A minibinder for an archaeal dUTP diphosphatase

The target is dUTP diphosphatase from a Candidatus Aenigmatarchaeota archaeon.

Target sequence: MLLIMEEGTIYVPEGIEDIGYKTKYSAGYDICSNETLKIPPKTSKLVDTGIIVKLNNKNIFASLFIRSSLPGKKNLMMLNSVGIIDPDYCGREDSIKMNLYNFGETESVIEKGERIGQIVFLKFEKPELNVIHDKELLDENNRGGFGSTDKKTN

Starting binder sequence: HKKLSEEEIKKELAYLKRARKMFEQAYRAQMRVLKSALKQTSDEENREAIKELMEEAKEAFEGGMKALKNQSERAKKS

Predicted starting complex, target first:
């Protein structure tokens, strides 16, 4: 029997609604700001959610996604666009923060308790890699594709 | 209601072009992650959840691009 039918633990700050998954088909766990703050034009602020996640499965990482309405309605974009949260970021002070940049012309306000995004939990593979320093151990035929410079024509 | 000089308009439009590129890069990165997750997921309910998140990411991107376009138009008008 796996007691870990609870696959992890999420701490939600007191006074913040634990919205969670909006429907049973939602991939994202909704998160709110744990603070009220103003973000001046052309600046960024770290918005503390106060949320701490501890997953029992260390082959899962958390990824942050901005609430879909914030860019259009509040002129906000998330810096560090994928927002990867490592599995060991789970101590008592390791609250999840969303780095929001105001690209607009006026101040944007985020209120405490306002929904600002979601956490998506994604499985990843961590292969063991054999490091080599001799390219002769690799195939001679190149795939190319990064502005490949293998001379062929002209 | 302050009228921008031709030079100030040019600088603002250059800034907005860079902001649009940042937004596009963020969107592309998010979609790359989600498409990879979709390739690795066989359960149909989980696949549908990932597709829904892709739609939400697209909505965020389109909203931001519209906001940036409107800001560009305001800069051009003064």
């Amino acid at each position: 029997m796996l007691l870990i039918m609870e696959e992890g633990t999420i701490y939600v700050p007191e006074g913040i609604e634990d919205i969670g998954y909006k429907t049973k088909y939602s991939a994202g766990y909704d998160i709110c700001s744990n603070e009220t703050l103003k973000i001046p034009p052309k600046t960024s602020k770290l918005v503390d959610t106060g949320i701490i996640v501890k997953l029992n499965n260390k082959n899962i990482f958390a990824s942050l996604f901005i609430r879909s309405s914030l860019p259009g309605k509040k002129n906000l974009m998330m810096l560090n666009s994928v927002g990867i949260i490592d599995p060991d970021y789970c101590g008592r002070e390791d609250s999840i923060k969303m780095n929001l940049y105001n690209f607009g012309e006026t101040e944007s306000v985020i209120e405490k308790g306002e929904r600002i995004g979601q956490i998506v939990f994604l499985k990843f593979e961590k292969p063991e890699l054999n490091v080599i320093h001799d390219k002769e151990l690799l195939d001679e035929n190149n795939r190319g594709g990064f502005g490949s410079t293998d001379k062929k024509t002209n | 209601h302050k009228k921008l000089s031709e030079e100030e308009i040019k600088k603002e439009l250059a800034y907005l072009k860079r902001a649009r590129k940042m937004f596009e890069q963020a969107y592309r990165a998010q979609m790359r992650v989600l498409k990879s997750a979709l390739k690795q997921t066989s359960d149909e309910e989980n696949r549908e959840a990932i597709k829904e998140l892709m739609e939400e990411a697209k909505e965020a991107f389109e909203g931001g691009m519209k906001a940036l376009k409107n800001q560009s138009e305001r800069a051009k008008k003064s």

All structures and outcomes here are computed predictions, plausible but untested by experiment.

The V33D and A60L variant, modelled in complex with the target, is seemingly a much weaker binder than the starting design. V33, on the binder's first helix, normally rests against target V82, while A60, on the second, meets target S68 and P71. The variant finds no reliable placement, so its contacts cannot be read. A carboxylate facing valine is a likely liability, though leucine may contribute too. The starting design remains the running best.

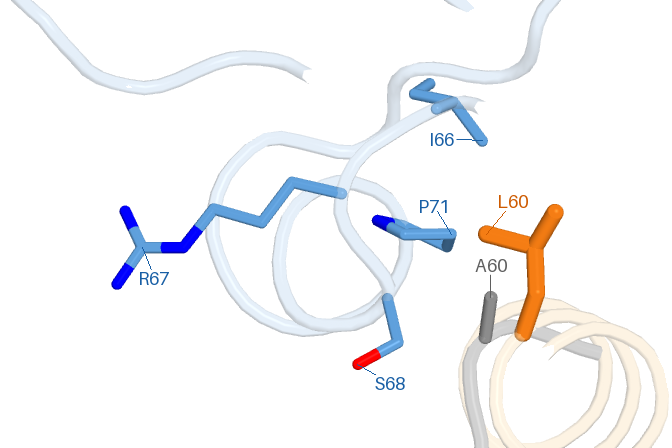
Binder A60L near target I66, R67, S68 and P71, with the old side chain gray, the new one orange and target residues blue. In every panel, a dashed line is a polar contact in that particular model; the text follows the consensus of the predictions, so the two can differ.

With A49G and Q71K on the binder, predicted binding is down against the running best. Both sit on the second helix. Losing the methyl at 49 reduces packing on target A27 to a graze, and glycine also tends to loosen a helix. K71 keeps the glutamine's contact with target G104 but not E105, and binder R74 loses its salt bridge to E105. Evidently a nearby lysine does not guarantee an ion pair.

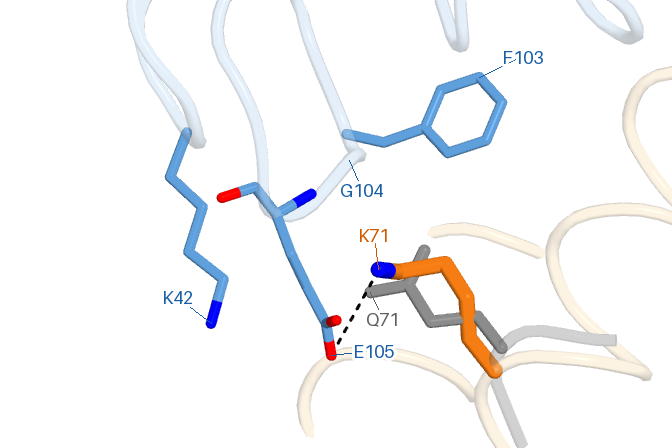
Binder Q71K beside target K42, F103, G104 and E105.

The binder with E59R and R74H is expected to bind less avidly than the running best. Position 59 only brushes target S68 with either side chain. The clearer change is at 74, where arginine's salt bridge to target E105 gives way to a marginal contact. Histidine is shorter and mostly neutral, which probably explains some of the loss.

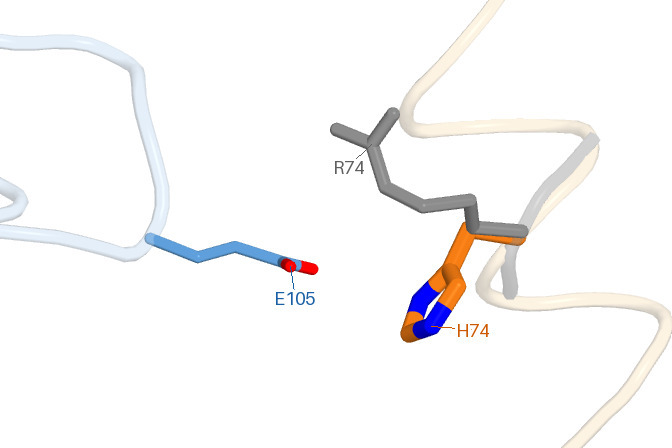
Binder R74H and target E105.

Due to A29L and L68V, the predicted interaction is badly undermined. Position 29 stays at the fringe, the leucine skimming target S81 as well as V82, and V68 still packs against target F103 as the leucine did. These contacts do not account for so large a drop. Valine's shorter reach and poorer fit to a helix are possible factors.

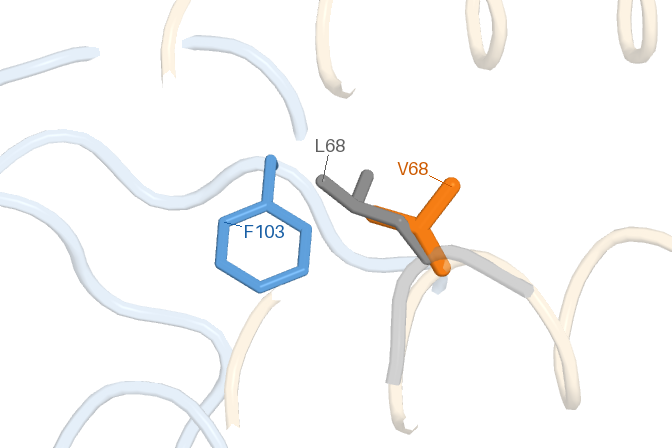
Binder L68V next to target F103.

Modelled with the target, the Y15D and A60Y variant seems about as good a binder as the running best. Aspartate gives up everything Y15 did: packing on target K42 and hydrogen bonds to Y101 and the F103 backbone. Binder V33 also leaves target V82. Meanwhile Y60 keeps target S68 and P71, reaches I66 and hydrogen-bonds to the M78 backbone. Gains and losses may cancel, which suggests room for a larger residue at 60. Neither mutation is carried forward.

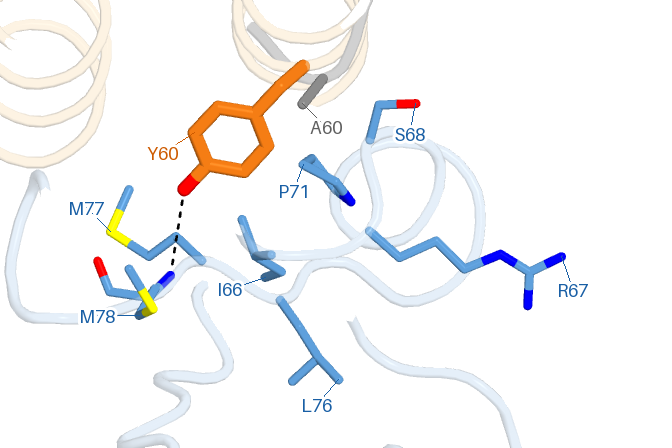
Binder A60Y among target I66, S68, P71, M77 and M78.

L34K and A60M on the binder send predicted binding sharply down from the running best. The model cannot settle on an arrangement for this complex. L34 had packed against F65 on a target strand, and putting a charge against that ring is probably costly. Since position 60 has just accommodated tyrosine, I suspect the lysine more than the methionine, although this pair cannot separate them.

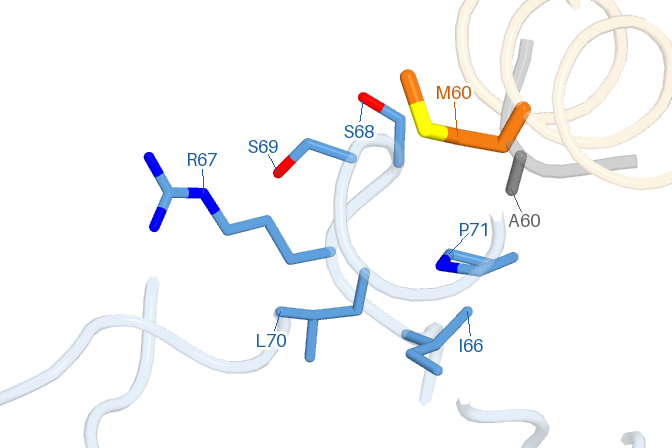
Binder A60M, overlaid on the earlier design's pose, with target I66, S68, L70 and P71.

A binder carrying Q40R and G64V should, by prediction, bind far less avidly than the running best. Again there is no dependable docking. Q40 had only grazed target K123, where arginine could bring charge repulsion. G64 lies just off target P71, G72 and F103, and its lack of a side chain may be what lets the second helix approach so closely. The starting design still stands.

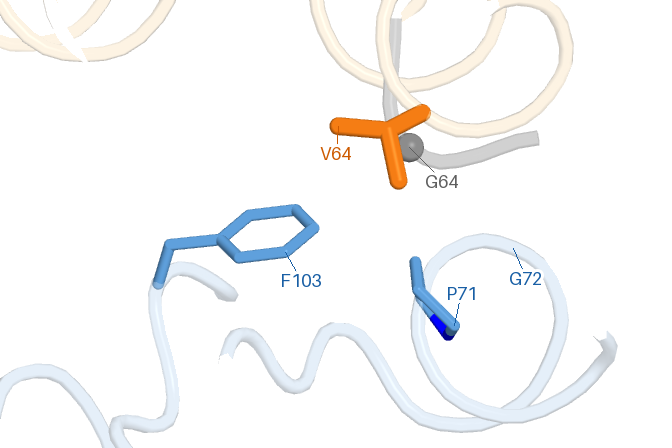
Binder G64V, superposed on the earlier design's pose, facing target P71, G72 and F103.

With V33L and E45I, the modelled interaction is reinforced. L33, on the first helix, keeps target V82 and extends to L122 on a strand. I45, on the second, packs against target Y25 as the glutamate did, but offers the ring a wholly nonpolar surface. Both changes plausibly improve hydrophobic burial, and the credit cannot be divided. This variant becomes the running best.

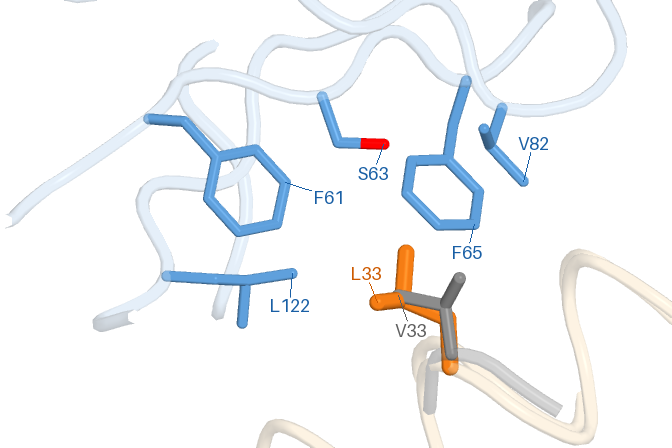
Binder V33L with target F61, S63, F65, V82 and L122.

The E12I and I45M variant is seemingly a weaker binder in the model than the running best. E12 formed a salt bridge with target K42, albeit close to the like charge of target E105, and isoleucine makes no lasting contact there. M45 still lies against target Y25. The lost ion pair is the more visible explanation, though the more flexible methionine may also cost something.

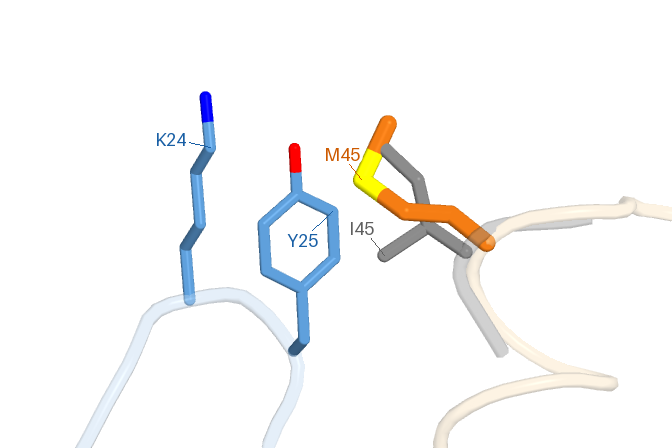
Binder I45M beside target K24 and Y25.

For E52D and E59L on the binder, computed binding is down relative to the running best. Both are peripheral positions on the second helix. The shorter D52 loses a faint contact with target Y25, and L59 skims target S68 much as the glutamate did. The contacts say little here, but aspartate's low helix propensity and an exposed leucine could each be unfavorable.

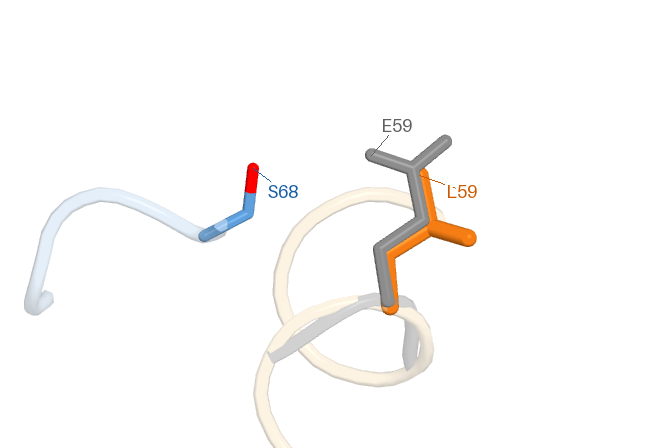
Binder E59L near target S68.

The binder with A26I and L68Y is predicted to hold the target less avidly than the running best. I26 packs against target S81, as alanine already did, so the added bulk finds no new partner. Y68 fails to keep the leucine's contact with target F103. An aromatic pair might look attractive on paper, but the tyrosine apparently cannot sit where leucine does.

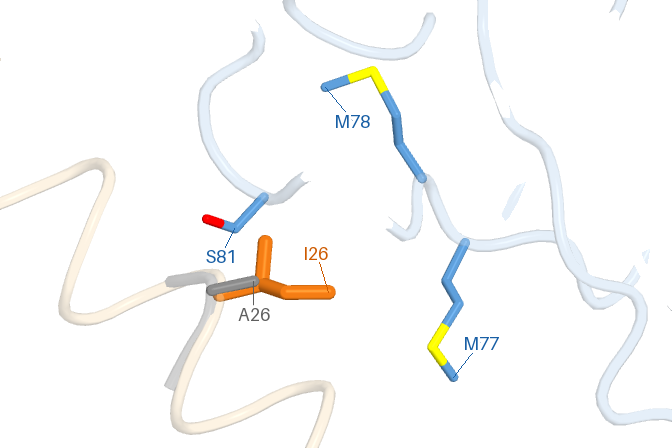
Binder A26I with target M77, M78 and S81.

Due to F23L and A26H, both on the first helix, the predicted interaction is strengthened. L23 retains target M77 but gives up the phenylalanine's contacts with P71 and F103. H26 packs along target M78, L79 and S81 and hydrogen-bonds to the backbone at M78 and S81, while binder Q30 loses its own bond to S81. An imidazole can satisfy exposed backbone groups as isoleucine cannot, which may drive the gain, though L23 could help too. Both mutations join the running best.

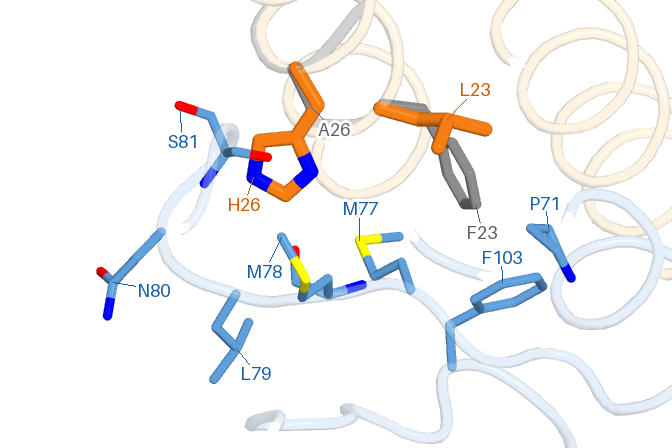
Binder A26H and F23L with target P71, M77, M78, L79, S81 and F103.

In the modelled complex, the A60S and A67R variant appears a much weaker binder than the running best. S60 keeps target S68 but loses P71. R67 retains the alanine's contact with target F103, adds G72 and N75, and hydrogen-bonds to the backbone of G72 and K73. Further away, binder L33 separates from target V82. New hydrogen bonds are evidently not enough. Arginine may shift the helix, or the lost packing on proline may matter more.

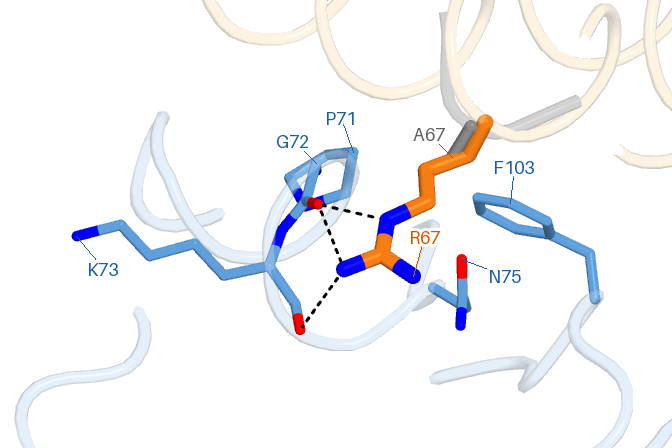
Binder A67R among target P71, G72, K73, N75 and F103.

With A19Y and E59H on the binder, predicted binding falls well below the running best. Locally, both look productive. Where A19 hardly reached target M77, Y19 packs on M77 and Y101 and hydrogen-bonds to the latter. H59 now packs on and hydrogen-bonds to target S68, and binder A49 gains target S26. However, binder Y15 loses its hold on target K42, Y101 and F103. The new tyrosine probably displaces the old one, a helical turn away.

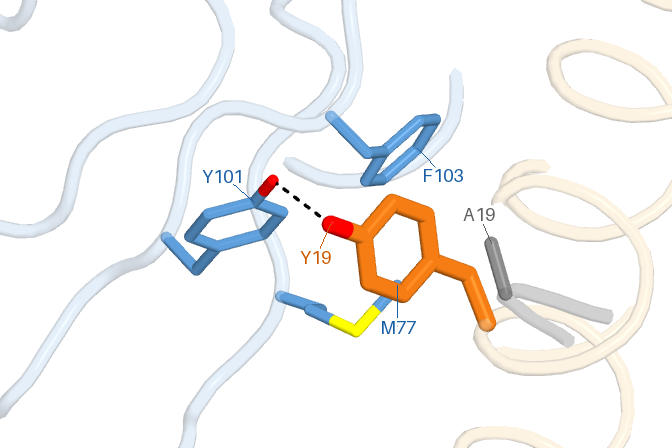
Binder A19Y with target M77, Y101 and F103.

The binder with G64H and A67I is expected to bind much less avidly than the running best. No convincing pose emerges. The original glycine and alanine both face target F103, with G64 also near P71 and G72. Every enlargement so far at either position has come with a large predicted loss, consistent with a tight approach, although none is tested alone.

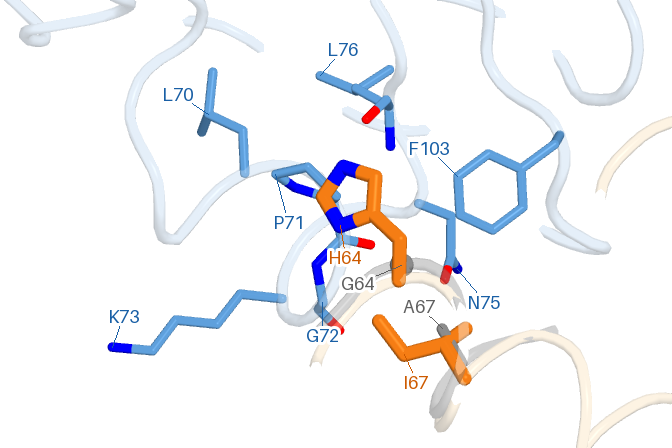
Binder G64H and A67I, laid onto the earlier design's pose, with target P71, G72, N75 and F103.

Owing to E48D and Q71T, the computed interaction is severely weakened. Both shorten side chains on the second helix. D48 no longer reaches target Y25, and T71 keeps target E105 but loses G104. On the first helix, Y15 and H26 lose their hydrogen bonds to the target backbone at F103 and S81, respectively. Such scattered losses suggest that the whole binder sits less well.

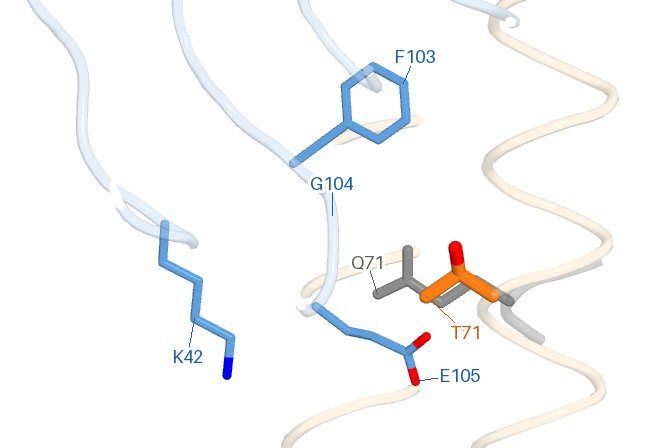
Binder Q71T near target K42, F103, G104 and E105.

The A19V and A60M variant, modelled on the target, is seemingly a stronger binder than the running best. V19 gains packing on target F103 without dislodging Y15, and M60 lays a longer nonpolar side chain against target S68 and P71. Binder H26 trades its backbone hydrogen bond at target S81 for one at L79, while L33 and L53 lose target V82 and F65, respectively. Better filling around P71 and F103 may outweigh those losses. Methionine's presence here also points to L34K as the earlier problem, though the background differs. Both mutations are kept.

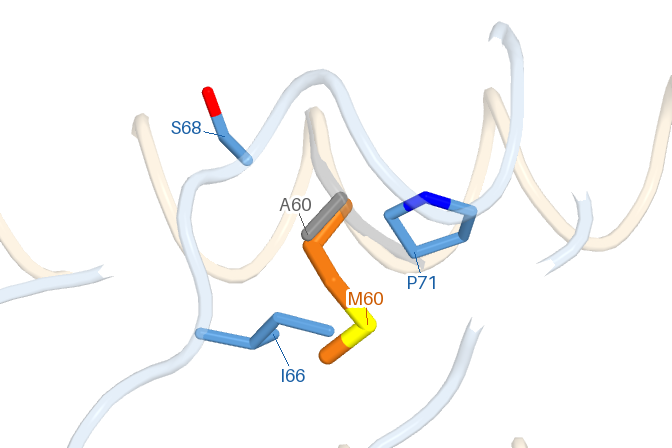
Binder A60M with target I66, S68 and P71.

This is the best design overall. It carries A19V, F23L, A26H, V33L, E45I and A60M, and is predicted to bind far better than the start, with a confidently modelled interface.

Final binder sequence: HKKLSEEEIKKELAYLKRVRKMLEQHYRAQMRLLKSALKQTSDEINREAIKELMEEAKEMFEGGMKALKNQSERAKKS

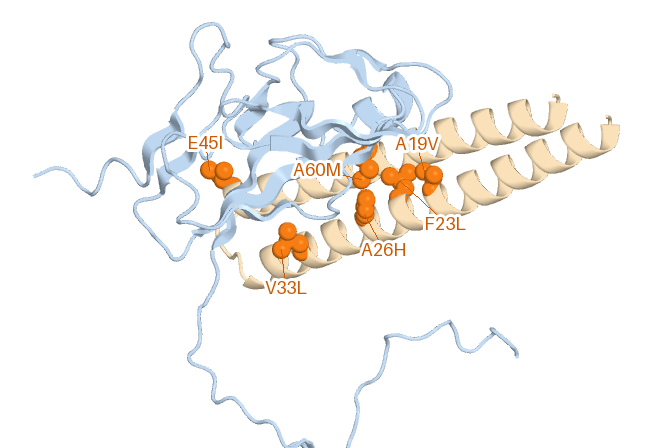
The whole final complex, with the target pale blue, the binder pale orange and side chains that differ from the start as orange spheres.

The predictions favor a nonpolar face spread across both binder helices. On the first, V19 meets target F103, M22 and L23 cover M77, and leucines at 33 and 34 meet L122 and F65. On the second, I45 and A49 sit against target Y25, L53 against A27 and V120, M60 against S68 and P71, and L68 against F103. They also favor polar groups with the right reach: H26 and Q30 for the target backbone from M78 to S81, Y15 for Y101 and the F103 backbone, E56 for Q118, Q71 for the F103 to E105 loop, and E12 and R74 for salt bridges with K42 and E105.

They disfavor charge at binder positions 33 and 34, bulk at 64 and 67, a ring at 19 that crowds Y15, and shortening at 48, 49, 68, 71 or 74. Because the mutations come in pairs, each of these preferences is an inference. In general, the model favors added contacts that leave the binder's main anchors in place.